The starting design was an antibody Fv that lay across the helices and a β-strand of its target, a type II toxin-antitoxin RelE/ParE family toxin from Planctomycetota.

Target: MSLSVVVMPRAEADLREIANWWATNRSSEQAGRWLDGILEAIGSLSENPDRRPRAREDRRHRYELRELHFGLGSRATHRVIFTIRPEKVVVLTVRHLAQDDWDAV

Starting design: VH: QVQLQESGPGLVAPSQSLSITCTVSGFSLSDYSVNWVRQPPGKGLEWLGMISSDGSTAYNSALKSRLSISKDNSKSQVFLKMNSLHTDDTARYYCARQVLFRLDYWGQGTTLTVSS VL: DIVLTQSPASLSASVGETVTITCRASGNINKRVAWYQQKQGKSPQLLVYYANLLLDGVPSRFSGSGSGTQYSLKINSLQPEDFGSYYCQHTEDGKITFGGGTKLEIK

Predicted starting complex, target first:
Amino acid sequence: MSLSVVVMPRAEADLREIANWWATNRSSEQAGRWLDGILEAIGSLSENPDRRPRAREDRRHRYELRELHFGLGSRATHRVIFTIRPEKVVVLTVRHLAQDDWDAV
Amino acid sequence: QVQLQESGPGLVAPSQSLSITCTVSGFSLSDYSVNWVRQPPGKGLEWLGMISSDGSTAYNSALKSRLSISKDNSKSQVFLKMNSLHTDDTARYYCARQVLFRLDYWGQGTTLTVSS
Amino acid sequence: DIVLTQSPASLSASVGETVTITCRASGNINKRVAWYQQKQGKSPQLLVYYANLLLDGVPSRFSGSGSGTQYSLKINSLQPEDFGSYYCQHTEDGKITFGGGTKLEIK
Repeated sequence: MSLSVVVMPRAEADLREIANWWATNRSSEQAGRWLDGILEAIGSLSENPDRRPRAREDRRHRYELRELHFGLGSRATHRVIFTIRPEKVVVLTVRHLAQDDWDAV
Repeated sequence: QVQLQESGPGLVAPSQSLSITCTVSGFSLSDYSVNWVRQPPGKGLEWLGMISSDGSTAYNSALKSRLSISKDNSKSQVFLKMNSLHTDDTARYYCARQVLFRLDYWGQGTTLTVSS
Repeated sequence: DIVLTQSPASLSASVGETVTITCRASGNINKRVAWYQQKQGKSPQLLVYYANLLLDGVPSRFSGSGSGTQYSLKINSLQPEDFGSYYCQHTEDGKITFGGGTKLEIK
């Protein structure tokens, strides 16, 4: 049984900012590949989202938070923070893996 | 809040030119692309063209020779011009904001009737 | 250019039924598909983008799916407010293509 995946406005803004970073600092082609890749990964949360690890921010939040890691190459560069609701997965934010700390939510 | 509002002449004679203005609020035209879409009465949606945040444009290939899209960032306005109007250009004309792979906010549209 | 073929052109269904609307592309569109609902006399409203991502505020009874050249919009437990026209849309190289539309009527 698949769940609907909802992307919240904050996460949409994060995706746009990161895609712009790729376009400016690498190439438009890599920006497109990153965007396609991370949107595919987010879409995959429709199946078995509870198998993703809990986010480190989970201990500070009243909702159970989980995370999905993504990168173009063999190393992840970003993490998608989401929560699971009865009928849907709610994607809350997308953060750069190396610059996050547990206070940055 | 994000809003788009179209305004145009309503009624125009064949062979004349159309000019429609899209006025936006709640976002900057230097940050987002805006698209024009029309819908003839009782028919589907037809994309006309777009102007990107940097001012570059793209047009529907079948209509390209008759279309021009421009903008004025300081006035928060996007302009659609169409030349050599035919009666089958009668339609409701929309402007819409583009984000990534979709049109997330649409104006209410303005109706153009091309009739002698 | 990519052509989107939408089916059916019209559909009648009862409240509570599940309906599926399909969108077939003339070539691989890599999940760059959006779905819009247009109620009579109103502007189109975005429901789904990138094949299966819902816009915030869209009821979860709406779902999108597909890959490659075949995409679908499914409405579970159809409600009276769901009638109207539905359009799929693809974007490539700054250009947009719409499907021909599906008119959904409640029996």

Numbering runs sequentially along each chain, and antibody residues are labelled heavy or light. Light CDR-L2 sat at the centre, with light Leu54 pairing backbone to backbone with target Val5 and Val7. CDR-L1 offered positive charges to target Asp36 and Glu40, while CDR-H3 covered target Leu35 and Leu39 and reached Glu12. Every structure and effect on binding here was computed, not measured, and reflects how a structure prediction model judged the interface.

Round 1 tried light Y50I/N52L. Light Tyr50 had rested against target Leu39 and Glu40 and hydrogen-bonded to the Asp36 backbone, and light Asn52 had bonded to the backbone of target Gly43. The pair was predicted to destabilize the complex severely, and the model could not place the antibody reliably. Aliphatic side chains cannot make those hydrogen bonds, which may explain the loss.

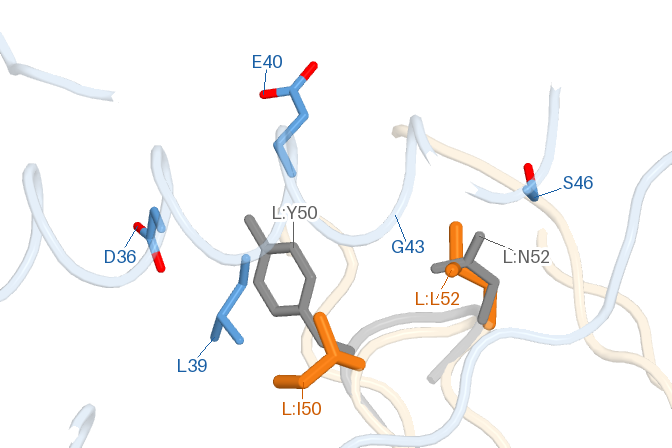
Light Y50I/N52L near target Asp36, Leu39, Glu40 and Gly43, with old side chains gray, new ones orange and target residues blue. Throughout, dashed lines are the polar contacts of just the one model drawn; a bond that most other predictions lack is treated as absent in the text.

Round 2 made light R32Y/L55A. Light Arg32 had formed a salt bridge with target Asp36, whereas light Leu55 only grazed target Val6 and Glu12. A large destabilization was predicted, with no dependable binding geometry. Removing the charge opposite Asp36 seemed the likelier cause, although the alanine was not tested separately.

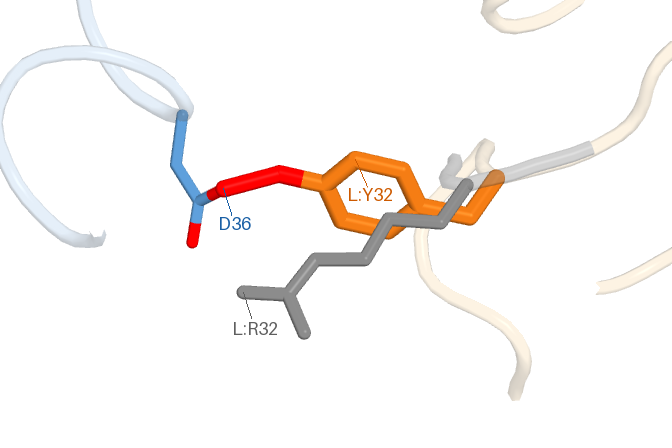
Light R32Y beside target Asp36.

Round 3 combined heavy D31Y with light L53W. Heavy Asp31 had just brushed target Arg16, and light Leu53 had nestled among target Val5, Val7 and Ile42. The model predicted a far less stable complex and left the docking uncertain. Tryptophan was plausibly too bulky for that hydrophobic patch, though the tyrosine may have contributed.

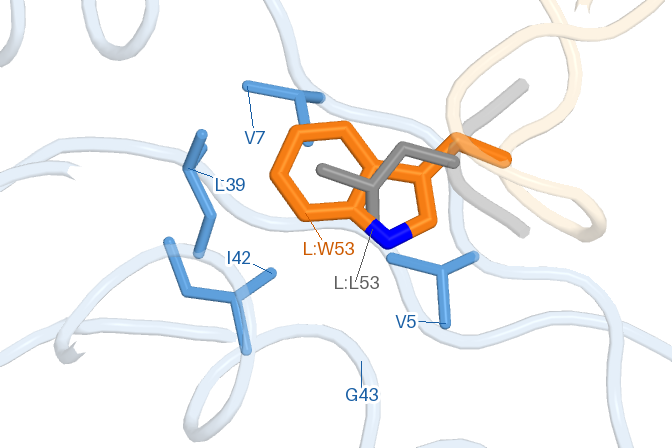
Light L53W among target Val5, Val7, Leu39 and Ile42.

In round 4, light Y50N/N52D replaced the ring over target Leu39 and the amide bonded to target Gly43. This was predicted to be strongly destabilizing, and no trustworthy arrangement emerged. Polarity alone was evidently insufficient: asparagine offers less surface than tyrosine, and aspartate cannot donate a hydrogen bond to a backbone carbonyl.

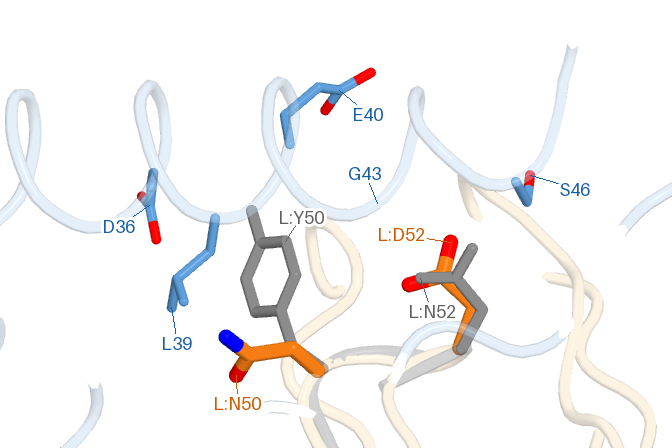
Light Y50N/N52D laid onto the earlier design's pose, near target Asp36, Leu39, Glu40 and Gly43.

Round 5 paired heavy F101I with light N52W. Heavy Phe101 had covered target Leu35 and Leu39, and light Asn52 had held the target Gly43 backbone. Predicted stability fell sharply, leaving the antibody's position unresolved. Either losing the flat ring or crowding the target helix with tryptophan could have been responsible.

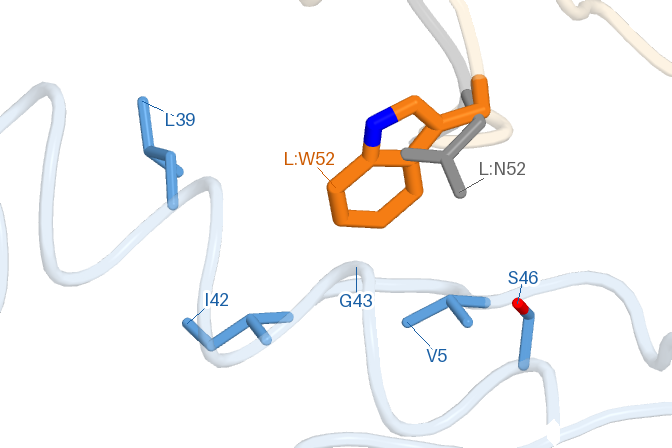
Light N52W near target Val5, Ile42, Gly43 and Ser46.

Round 6 introduced heavy Y32F/L100V, where heavy Tyr32 had leaned on target Arg16 and heavy Leu100 on target Leu35. Together they were predicted to stabilize the complex, and this design became the incumbent. Heavy Phe32 and Val100 kept the same partners. Trimming both side chains may have eased the fit, but the contacts did not reveal why it improved.

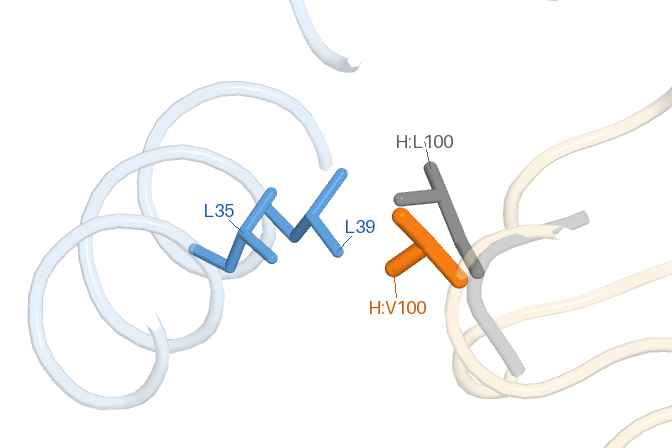
Heavy L100V beside target Leu35 and Leu39.

Round 7 put light K31P/R32H into the new incumbent, replacing the salt bridges from light Lys31 to target Glu40 and from light Arg32 to target Asp36. The prediction was a much less stable complex. The proline made no lasting contact, the histidine hydrogen-bonded to Asp36, and light Phe62 gained a backbone bond to target Ser4. These bonds apparently could not replace charge pairing with the acidic helix, and proline may also have strained the loop.

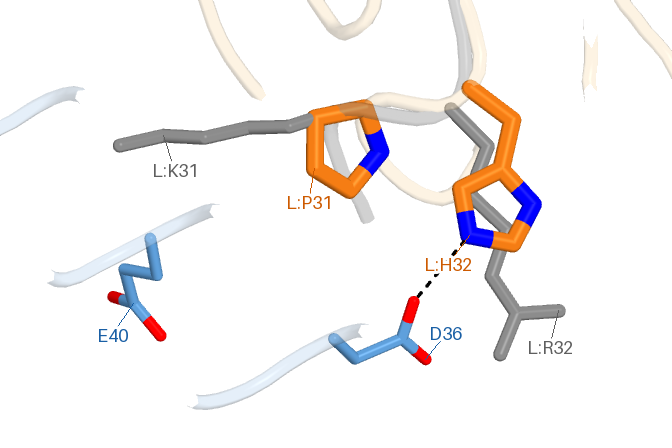
Light K31P/R32H opposite target Asp36 and Glu40.

Round 8 joined heavy F32L to light Y50H, changing the ring against target Arg16 and the one spanning target Asp36, Leu39 and Glu40. Predicted stability was essentially unchanged, so the incumbent stayed. Heavy Leu32 lost touch with Arg16, and light His50 retained only Leu39, which now met light Leu53 instead of heavy Phe101. This suggested that a ring over Leu39 could suffice at light position 50, even without the hydrogen bond.

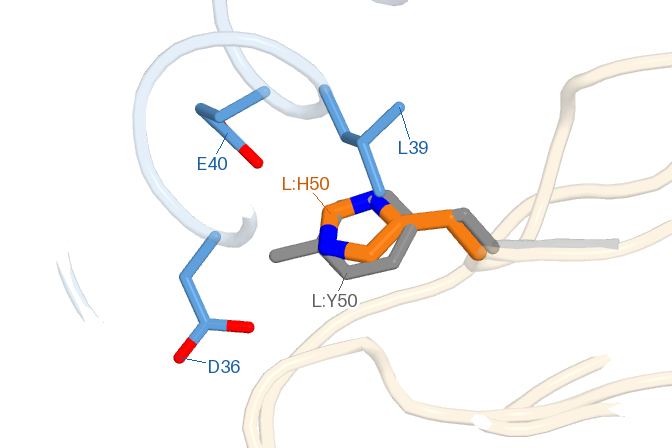
Light Y50H near target Asp36, Leu39 and Glu40.

Round 9 tested light Y50R/N52L, at the residues bonded to the backbones of target Asp36 and Gly43. These mutations were predicted to destabilize the complex greatly. Yet light Arg50 kept the backbone bond and the Leu39 contact and formed salt bridges with Asp36 and Glu40, while light Leu52 lay against target Val5 and Gly43. The added contacts did not account for the result; the missing ring, the lost Gly43 bond or light Tyr49 slipping off target Val7 may have outweighed them.

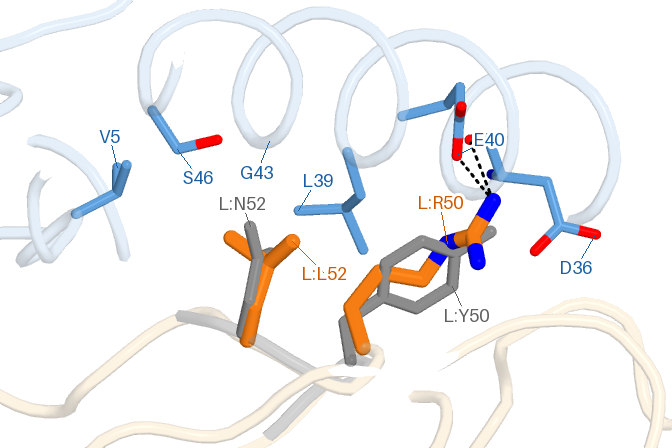
Light Y50R/N52L near target Val5, Asp36, Leu39, Glu40 and Gly43.

Round 10 made light R32S/Y49T. Light Arg32 had paired with target Asp36, and the framework residue light Tyr49 had touched target Val7 and Glu12, hydrogen-bonding to the latter. The model predicted a major loss of stability. Both replacements were probably too short, since neither held a target contact. Bonds from light Asn52 to target Gly43 and light Ser60 to target Glu87 also disappeared, suggesting a wider shift.

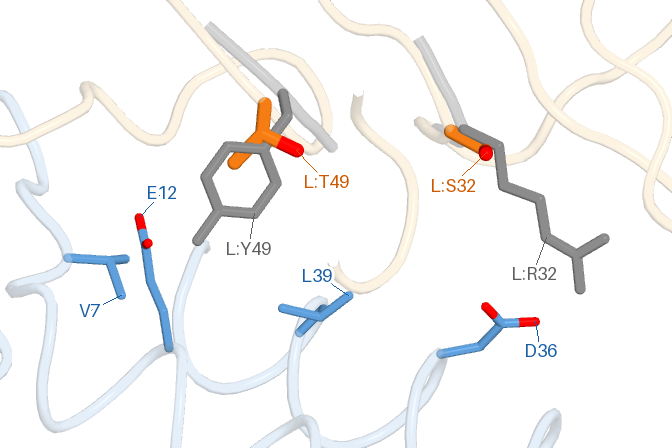
Light R32S/Y49T with target Val7, Glu12, Asp36 and Leu39.

In round 11, light Y50R/L53V altered the ring over target Leu39 and the leucine among target Val5, Val7 and Ile42. The complex was predicted to be heavily destabilized, without a credible docking. Arginine again removed the ring, and valine may have underfilled the patch that tryptophan had seemed to overfill.

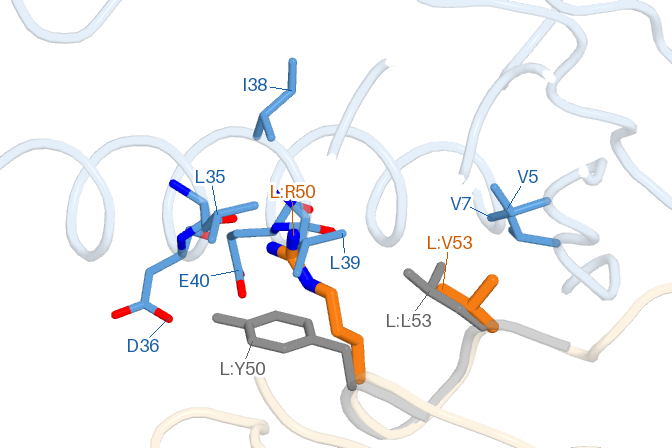
Light Y50R/L53V laid onto the earlier design's pose, near target Val5, Val7, Asp36, Leu39 and Glu40.

Round 12 combined heavy V99S with light L55R. Heavy Val99 had made no consistent target contact, and light Leu55 had skimmed target Val6. The pair was predicted to stabilize the complex and was carried forward as the incumbent. Heavy Ser99 just reached target Arg16, and light Arg55 still only skimmed Val6. Elsewhere, heavy Asp31 gained a backbone hydrogen bond with Arg16, and light Tyr50 added a bond to target Asp36 while leaving Glu40. The benefit was probably indirect, through loop positioning, and could not be assigned to either mutation.

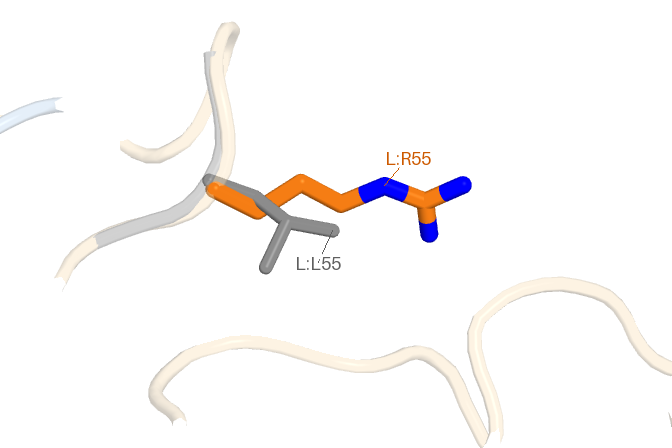
Light L55R, with no target residue close enough to be drawn.

Round 13 tried heavy D54K/F101Y. Heavy Asp54 had stood clear of the target, while heavy Phe101 lay over target Leu35 and Leu39. The predicted effect was neutral, and neither mutation was kept. The lysine found no partner. Heavy Tyr101 kept Leu39, left Leu35 and hydrogen-bonded to target Asp36, as light Tyr50 lost its newly gained bond there. One interaction seemed simply to have replaced another.

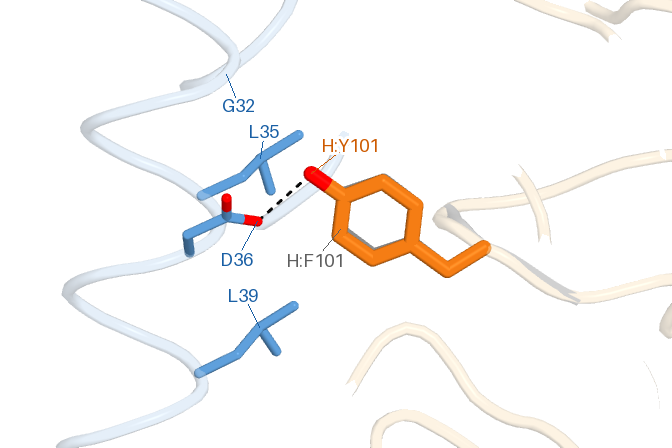
Heavy F101Y near target Gly32, Leu35, Asp36 and Leu39.

Round 14 paired heavy R102F with light Y49F. Heavy Arg102 had formed a salt bridge with target Glu12, and light Tyr49 had hydrogen-bonded to it. The complex was predicted to be about as stable as before, and the incumbent remained. Heavy Phe102 made no persistent contact, and heavy Asp104 came near the like-charged Glu12, but light Phe49 still lay against target Val7 and Glu12. Set beside the threonine of round 10, this suggested that the ring mattered more than polar bonds to Glu12.

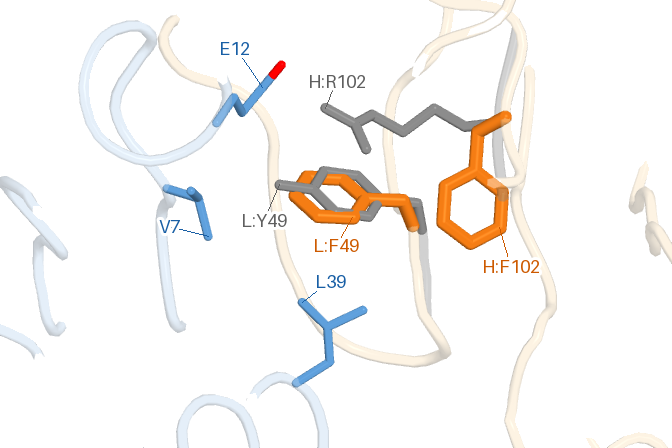
Heavy R102F and light Y49F near target Val7, Glu12 and Leu39.

Round 15 made heavy F32I/S99I, at the ring resting on target Arg16 and the serine brushing it. This was predicted to destabilize the complex. Heavy Ile32 lost the contact, heavy Ile99 remained marginal, and the hydrogen bonds gained in round 12 vanished, along with the contact between light Leu53 and target Val7. Since leucine had been tolerated at heavy position 32, losing the ring seemed an incomplete explanation; β-branched bulk at either site may have displaced the loops.

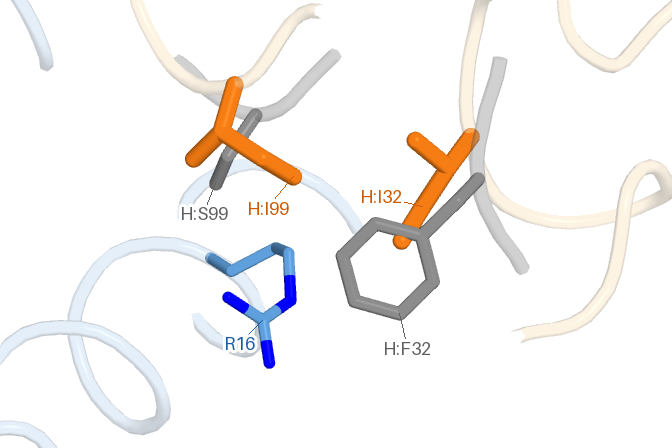
Heavy F32I/S99I beside target Arg16.

The best design overall was that of round 12, carrying heavy Y32F/V99S/L100V and light L55R. It was predicted to form a far more stable complex than the starting design, with a confidently modelled interface.

Final design: VH: QVQLQESGPGLVAPSQSLSITCTVSGFSLSDFSVNWVRQPPGKGLEWLGMISSDGSTAYNSALKSRLSISKDNSKSQVFLKMNSLHTDDTARYYCARQSVFRLDYWGQGTTLTVSS VL: DIVLTQSPASLSASVGETVTITCRASGNINKRVAWYQQKQGKSPQLLVYYANLLRDGVPSRFSGSGSGTQYSLKINSLQPEDFGSYYCQHTEDGKITFGGGTKLEIK

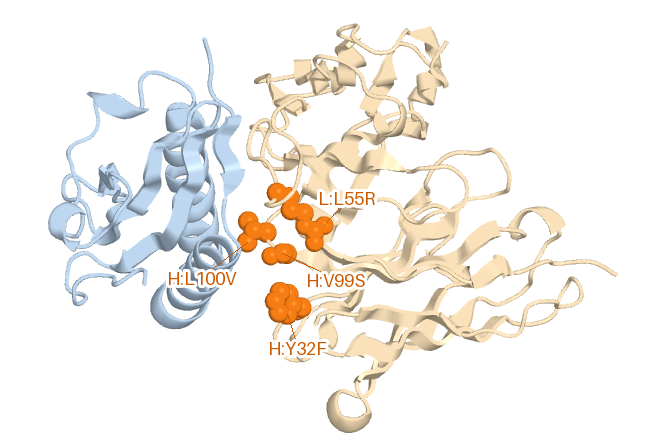
The whole final complex, with the target pale blue, the antibody pale orange and side chains that differ from the start as orange spheres.

The predictions favored a binder that kept the CDR-L2 core: light Leu54 pairing with the target strand, a medium-sized hydrophobe at light 53 against target Val5, Val7 and Ile42, and asparagine at light 52 bonding to the target Gly43 backbone. They favored aromatic rings at light 49 by target Val7, and at light 50 and heavy 101 over target Leu39, with light Lys31 and Arg32 facing target Glu40 and Asp36. Polar bonds to target Glu12 appeared more dispensable.

Because mutations always came in pairs, these preferences remained inferences. The predicted gains came around the core, in designs with heavy Phe32, a small heavy Ser99 and a compact heavy Val100 near target Arg16 and Leu35, plus light Arg55. The predictions argued against removing the CDR-L1 charges, resizing light Leu53, replacing light Asn52 or giving up the central rings, even in exchange for extra salt bridges.